Engineer: The target is a kinase inhibitor protein, with this sequence: MEKMRLTSPAFQDNGRIPARYTCDGDNMNPELRFENVPAGTKSLALVMEDPDAPNGLWVHWILWNIGPRVTTLVEQAEPREVVIGKNSWGHNQYGGPCPPSGSHRYIFRLYALDTTLDLAGTASKGQLDVAMQDHILAEASLTGLYGGG

The starting design is an 80-residue minibinder: MKKEKKYAILRKKIGDEYYYFKLELDENGKAAEIMPFSEKAIKRFYGNPKILSLEEVSEYLTPEQLKIFSNDDLARKYYH

This is the structural model for those sequences.
Amino acid sequence: MEKMRLTSPAFQDNGRIPARYTCDGDNMNPELRFENVPAGTKSLALVMEDPDAPNGLWVHWILWNIGPRVTTLVEQAEPREVVIGKNSWGHNQYGGPCPPSGSHRYIFRLYALDTTLDLAGTASKGQLDVAMQDHILAEASLTGLYGGG
Amino acid sequence: MKKEKKYAILRKKIGDEYYYFKLELDENGKAAEIMPFSEKAIKRFYGNPKILSLEEVSEYLTPEQLKIFSNDDLARKYYH
Repeated sequence: MEKMRLTSPAFQDNGRIPARYTCDGDNMNPELRFENVPAGTKSLALVMEDPDAPNGLWVHWILWNIGPRVTTLVEQAEPREVVIGKNSWGHNQYGGPCPPSGSHRYIFRLYALDTTLDLAGTASKGQLDVAMQDHILAEASLTGLYGGG
Repeated sequence: MKKEKKYAILRKKIGDEYYYFKLELDENGKAAEIMPFSEKAIKRFYGNPKILSLEEVSEYLTPEQLKIFSNDDLARKYYH
């Protein structure tokens, strides 16, 4: 059985994120592809975060109740019937990499859930984590690097 | 109505570095979104954009936003 995968045609795992998807460019989400989503999945959740932030985790993009048969989030996605939560800037949208210094890791995490979630778009990352507890059928991640010289 | 969104560019000096923020303005001329915006990205929009100080953008900001951008530590946190 192949494991669930999260990939992008724009960069390789642990590769550099193109400037187009950052504050140095158009600041839009890259295309993401979901493969091998388990049978029994009722919804997907996606979180993009910077774990290298000096004051803890910074959430760049957070979505839940993505349909279980969705295989692609296109570039500059405007997904329908998905809850787009608030990123750490306070906006219900993608915010691209914009590290103040050095190269940071930007980790996209995909979760396959056996339920849909009853969370308003104002819910925090912590509230999402609690709501997902005991419902996660599979996880996948994709790490991009950006910043520094 | 499809209108081209207007924006303002804030530059702040924090320590020895300059930090840039793009304010996307709503129909009322208030900042609906404020996001980090690099000097490199400025070239993509204009060859000679107008770059404003905090005082010059204050009319676009809510009291809460002005409080954030008057505090160097809070403003710097926009860069991630």

How does it sit on the target?

Analyst: Its third strand lies against target W89, H91, Q93 and C98. Binder S38 and A41 meet the target loop around C23 and D24. At the binder's C-terminus, Y78 rests on target W89, Y79 on C98 and P100, and H80 on A53 and W58. These structures are modelled, and every effect on binding comes from computation rather than experiment.

Engineer: Does M35V/K77R strengthen the binder's hold on the target?

Analyst: No, predicted binding stays roughly where it was. On strand 3, M35 lies against target W89 and H91, while the shorter valine only grazes H91 and Q93. In helix 4, either residue at 77 just brushes target N55 and W58. The starting design stays.

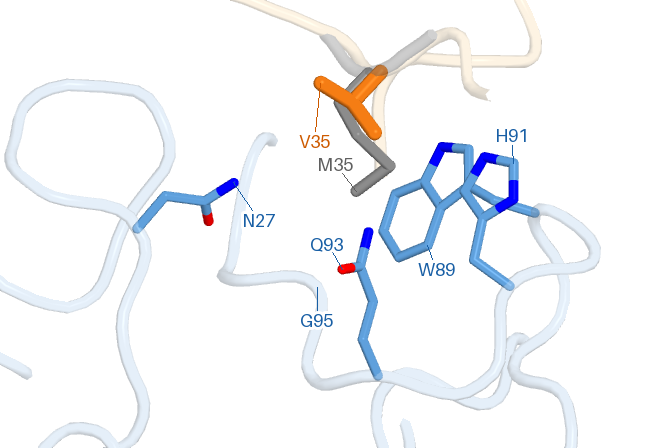
M35V near target N27, W89, H91, Q93 and G95, with the old side chain gray, the new one orange and target residues blue. These views use one predicted model apiece and draw its polar contacts as dashes; the discussion ignores those that don't recur across predictions.

Engineer: How does E33Q/F37V change affinity?

Analyst: It is predicted to raise it greatly. Glutamine at 33 keeps the hydrogen bond to target Q93 and adds packing against H91. Loop position 37 hardly touches target C23 before or after. A neutral amide may suit that surface better than a carboxylate, but neither mutation can take the credit alone. Both carry forward.

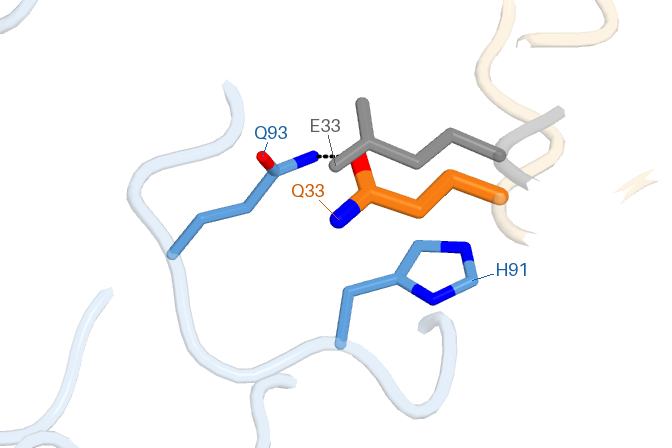
E33Q beside target H91 and Q93.

Engineer: Does A41K cost us anything in binding?

Analyst: Yes, a large loss is predicted. In helix 1, alanine sits against target D24. Lysine instead reaches target G25, hydrogen-bonding to its backbone, and forms a salt bridge with D26. Those sound attractive, so I infer that the close fit of a small residue matters more. A41 stays.

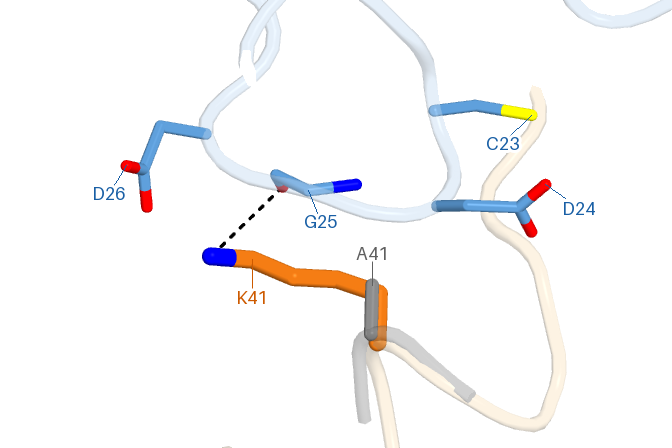
A41K with target C23, D24, G25 and D26.

Engineer: True or false: with I34Y/Y78M, the candidate binds less well than the best design so far.

Analyst: True, by prediction, so neither is kept. Strand position 34 retains its backbone hydrogen bond to target H91 and adds packing there, while binder M35 gains contact with target G95. Methionine at 78 preserves the backbone bond and packing with target W89. Losing an aromatic partner for that tryptophan could hurt, but the contacts don't identify the cause.

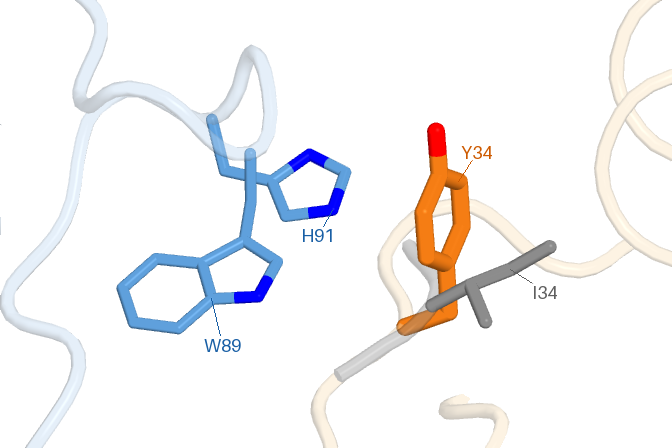
I34Y near target W89 and H91.

Engineer: What is the expected binding outcome of R44Q?

Analyst: Binding is expected to be about unchanged. This helix 1 arginine only skims target D24 and G25, and glutamine makes no lasting contact, so there seems little to lose. R44 stays.

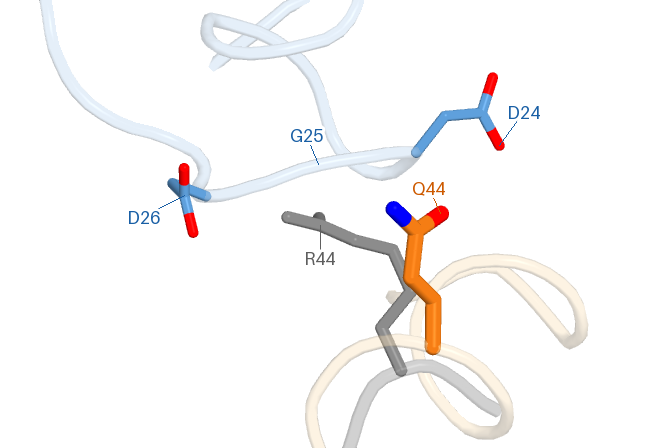
R44Q with target D24, G25 and D26.

Engineer: Does Q33I strengthen the hold?

Analyst: Yes, modelled binding gets stronger. Isoleucine gives up the hydrogen bond to target Q93 and packs against both H91 and Q93. Nonpolar contact apparently serves well here, and a beta-branched residue generally suits a strand. The best design so far now carries I33 and V37.

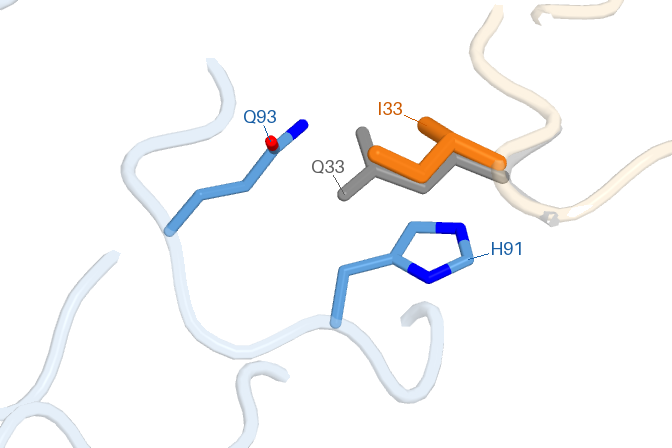
Q33I beside target H91 and Q93.

Engineer: How does V37L change affinity?

Analyst: The prediction is that it lowers it. Both side chains make only glancing contact with target C23, so the contacts don't explain the drop. The binder's loop may accommodate valine better, and V37 stays.

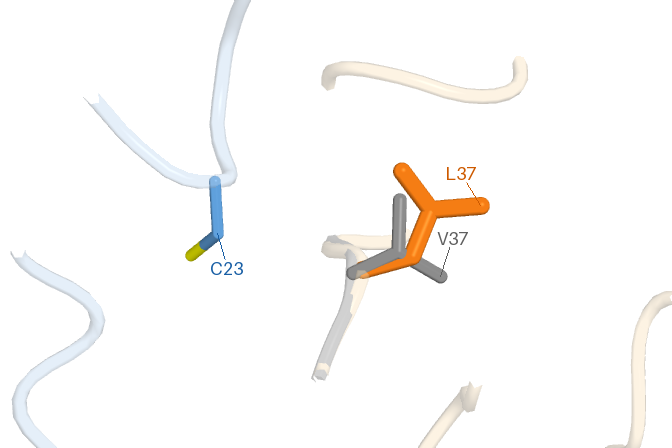
V37L near target C23.

Engineer: Does F45N cost us anything?

Analyst: No cost is predicted; binding holds. The helix 1 phenylalanine rests on target G25, whereas asparagine hydrogen-bonds to that residue's backbone. Elsewhere, binder H80 loses its backbone bond to target H60. The changes may offset one another, and F45 stays.

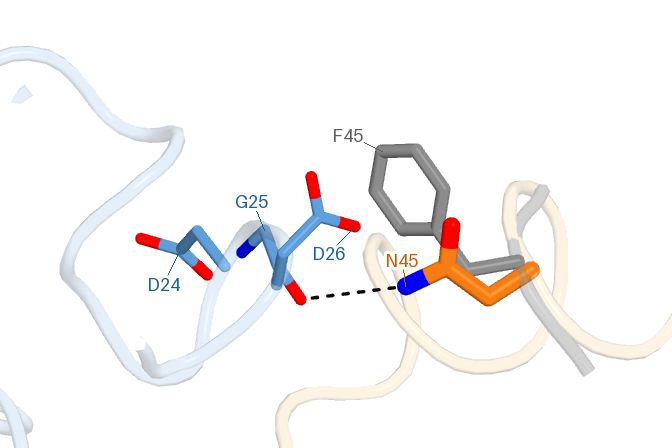
F45N with target D24, G25 and D26.

Engineer: True or false: with A41L, the candidate no longer binds as well as the best design so far.

Analyst: True, it is predicted to bind far less well. Leucine meets target G25 in place of D24. Binder F45 also loses its packing on target G25, and binder I33 its packing on Q93. Extra bulk here seems to shift the wider interface, so alanine is retained.

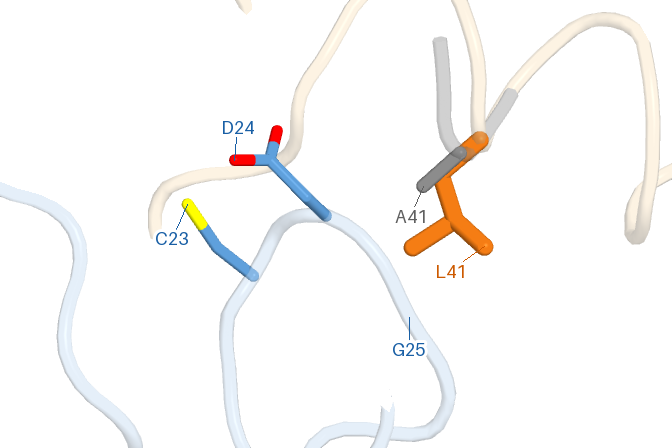
A41L beside target C23, D24 and G25.

Engineer: What should we expect from S38M?

Analyst: Diminished binding is expected. This loop serine hydrogen-bonds to target D24 and the C23 backbone. Methionine keeps the backbone-to-backbone bond with C23 and packs on both residues, but loses the other hydrogen bonds. Binder K40 gains packing and a salt bridge with target D24, apparently too little to replace the hydroxyl. S38 stays.

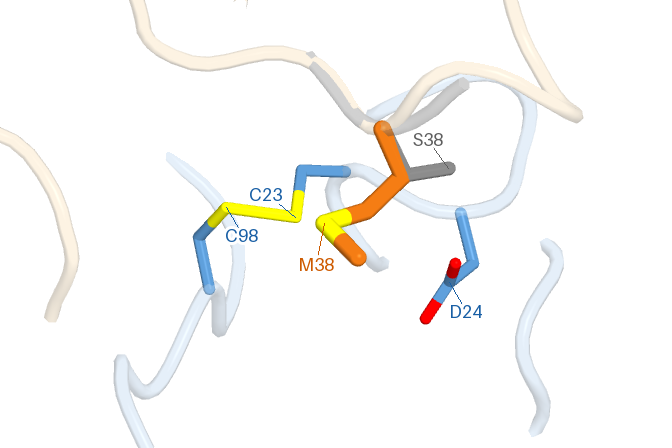
S38M with target C23, D24 and C98.

Engineer: Does I33T/Y78E strengthen the hold?

Analyst: No, computed binding gets weaker. Threonine at 33 keeps contact with target H91 but loses Q93. Glutamate at 78 retains the backbone bond and packing with target W89, yet puts a charge where an aromatic ring was. This pair alone can't separate the effects, and neither carries forward.

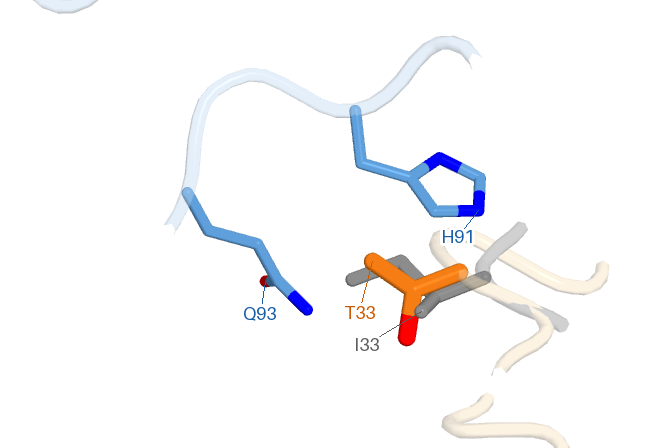
I33T beside target H91 and Q93.

Engineer: How does F45W change affinity?

Analyst: Predicted affinity is about unchanged. Phenylalanine lies on target G25, while the larger tryptophan finds no stable contact. That suggests this packing contributes little. F45 remains.

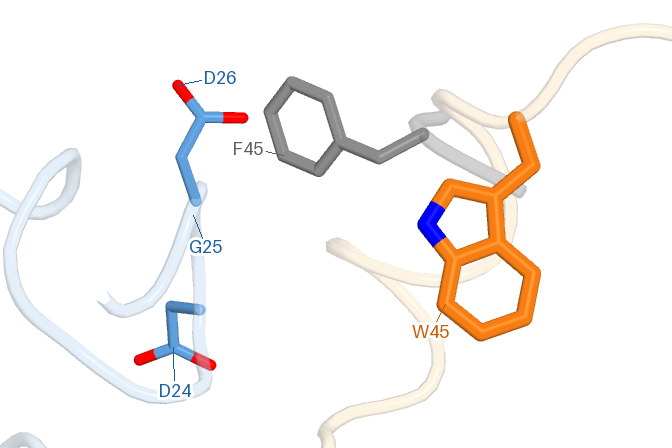
F45W near target D24, G25 and D26.

Engineer: Does H80N cost us any binding?

Analyst: No, it gains binding in the prediction. The terminal asparagine loses histidine's contact with target A53 but still lies against W58 and keeps the backbone hydrogen bonds to H60, Y106 and C98. Binder K77 now packs against target N55. The smaller residue may let this end settle better. N80 joins I33 and V37 in the best design so far.

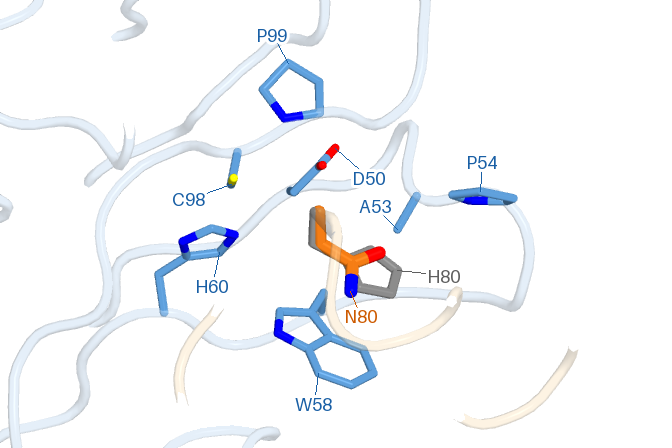
H80N among target D50, A53, P54, W58, H60, C98 and P99.

Engineer: True or false: with I33T alone, the candidate binds less well than that design.

Analyst: False; it is predicted to bind about as well. Threonine again holds target H91 and loses Q93, so that second contact looks dispensable. This points to Y78E as the likely liability in the earlier pair, although residue 80 differs between the comparisons. I33 stays.

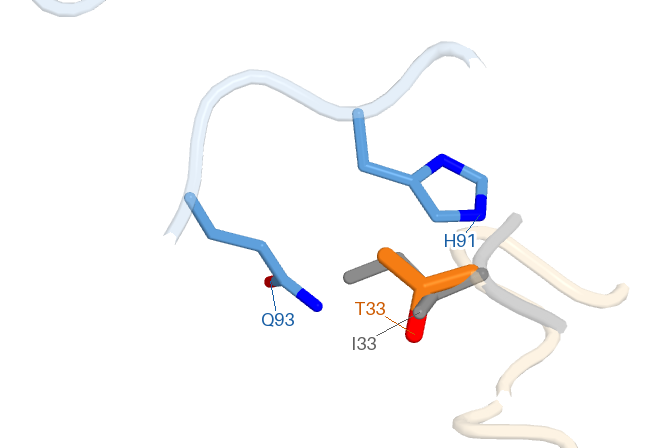
I33T with target H91 and Q93.

Engineer: What is the expected outcome of N80M?

Analyst: Weaker predicted binding. Methionine touches more of the target, adding A53 and P54 to W58, and keeps the backbone bonds to C98 and Y106. However, the bond to target H60 disappears, as does binder K77's packing on target N55. Seating the terminus may matter more than adding nonpolar contact. N80 stays.

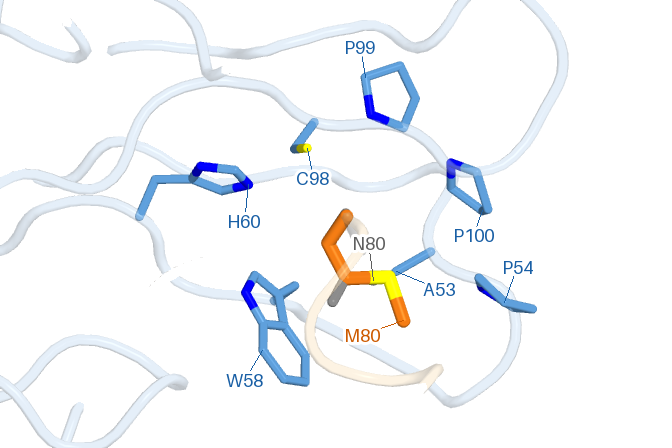
N80M among target A53, P54, W58, H60, C98, P99 and P100.

Engineer: Does A41E strengthen the hold?

Analyst: No, predicted binding gets far weaker. Alanine fits against target D24, but the glutamate candidate can't be placed reliably, so its contacts are unknown. Plausibly it brings both crowding and charge repulsion beside target D24 and D26. A41 stays.

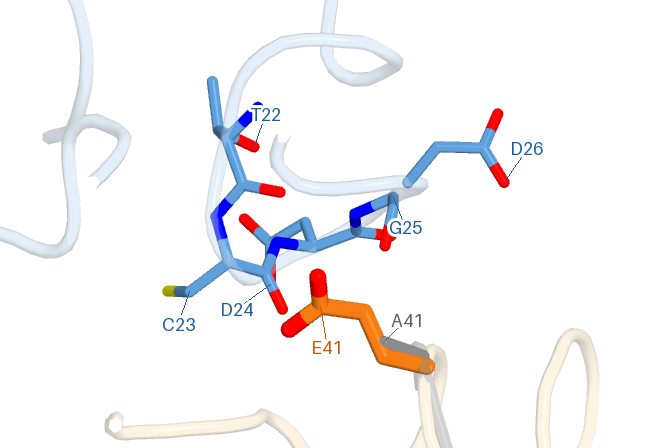
A41E laid onto the earlier design's pose, with target T22, C23, D24, G25 and D26.

Engineer: Which design comes out best overall?

Analyst: The one carrying E33I/F37V/H80N relative to the start. It is predicted to bind far better, with a confidently modelled interface. Its sequence is: MKKEKKYAILRKKIGDEYYYFKLELDENGKAAIIMPVSEKAIKRFYGNPKILSLEEVSEYLTPEQLKIFSNDDLARKYYN

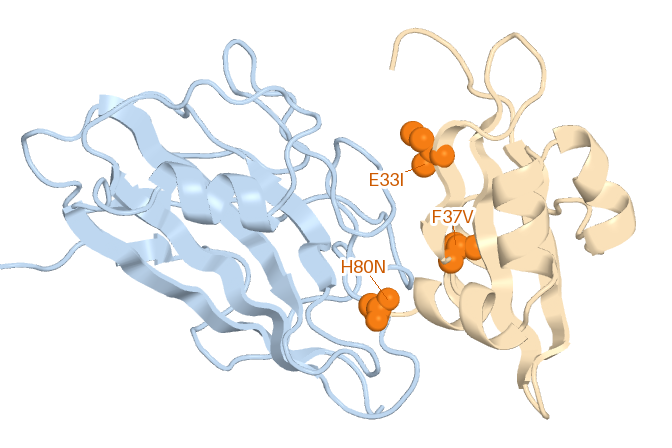
The whole final complex, with the target pale blue, the binder pale orange and side chains that differ from the start as orange spheres.

Engineer: What does this target want from a binder?

Analyst: The predictions favor three contact regions. Along target H91 and Q93, they favor an uncharged, beta-branched residue at binder 33, either isoleucine or threonine. Binder I34 supplies a backbone bond to target H91, while binder M35 and P36 cover target W89, though valine at 35 appears tolerated.

At the target's C23 to D26 loop, they favor small binder residues: serine at 38 for its hydrogen bonds, and above all alanine at 41, where positive, negative and nonpolar replacements all fare far worse. Valine is preferred to leucine at binder 37, while 44 and 45 are more forgiving.

At the binder's C-terminus, they favor keeping Y78 against target W89, although that evidence comes from paired mutations. Binder Y79 covers target C98 and P100, and a compact, polar asparagine at 80 does best, with its backbone bonded to target H60, Y106 and C98. The changes to avoid are bulk at 41, loss of the hydroxyl at 38, and a long nonpolar side chain at 80.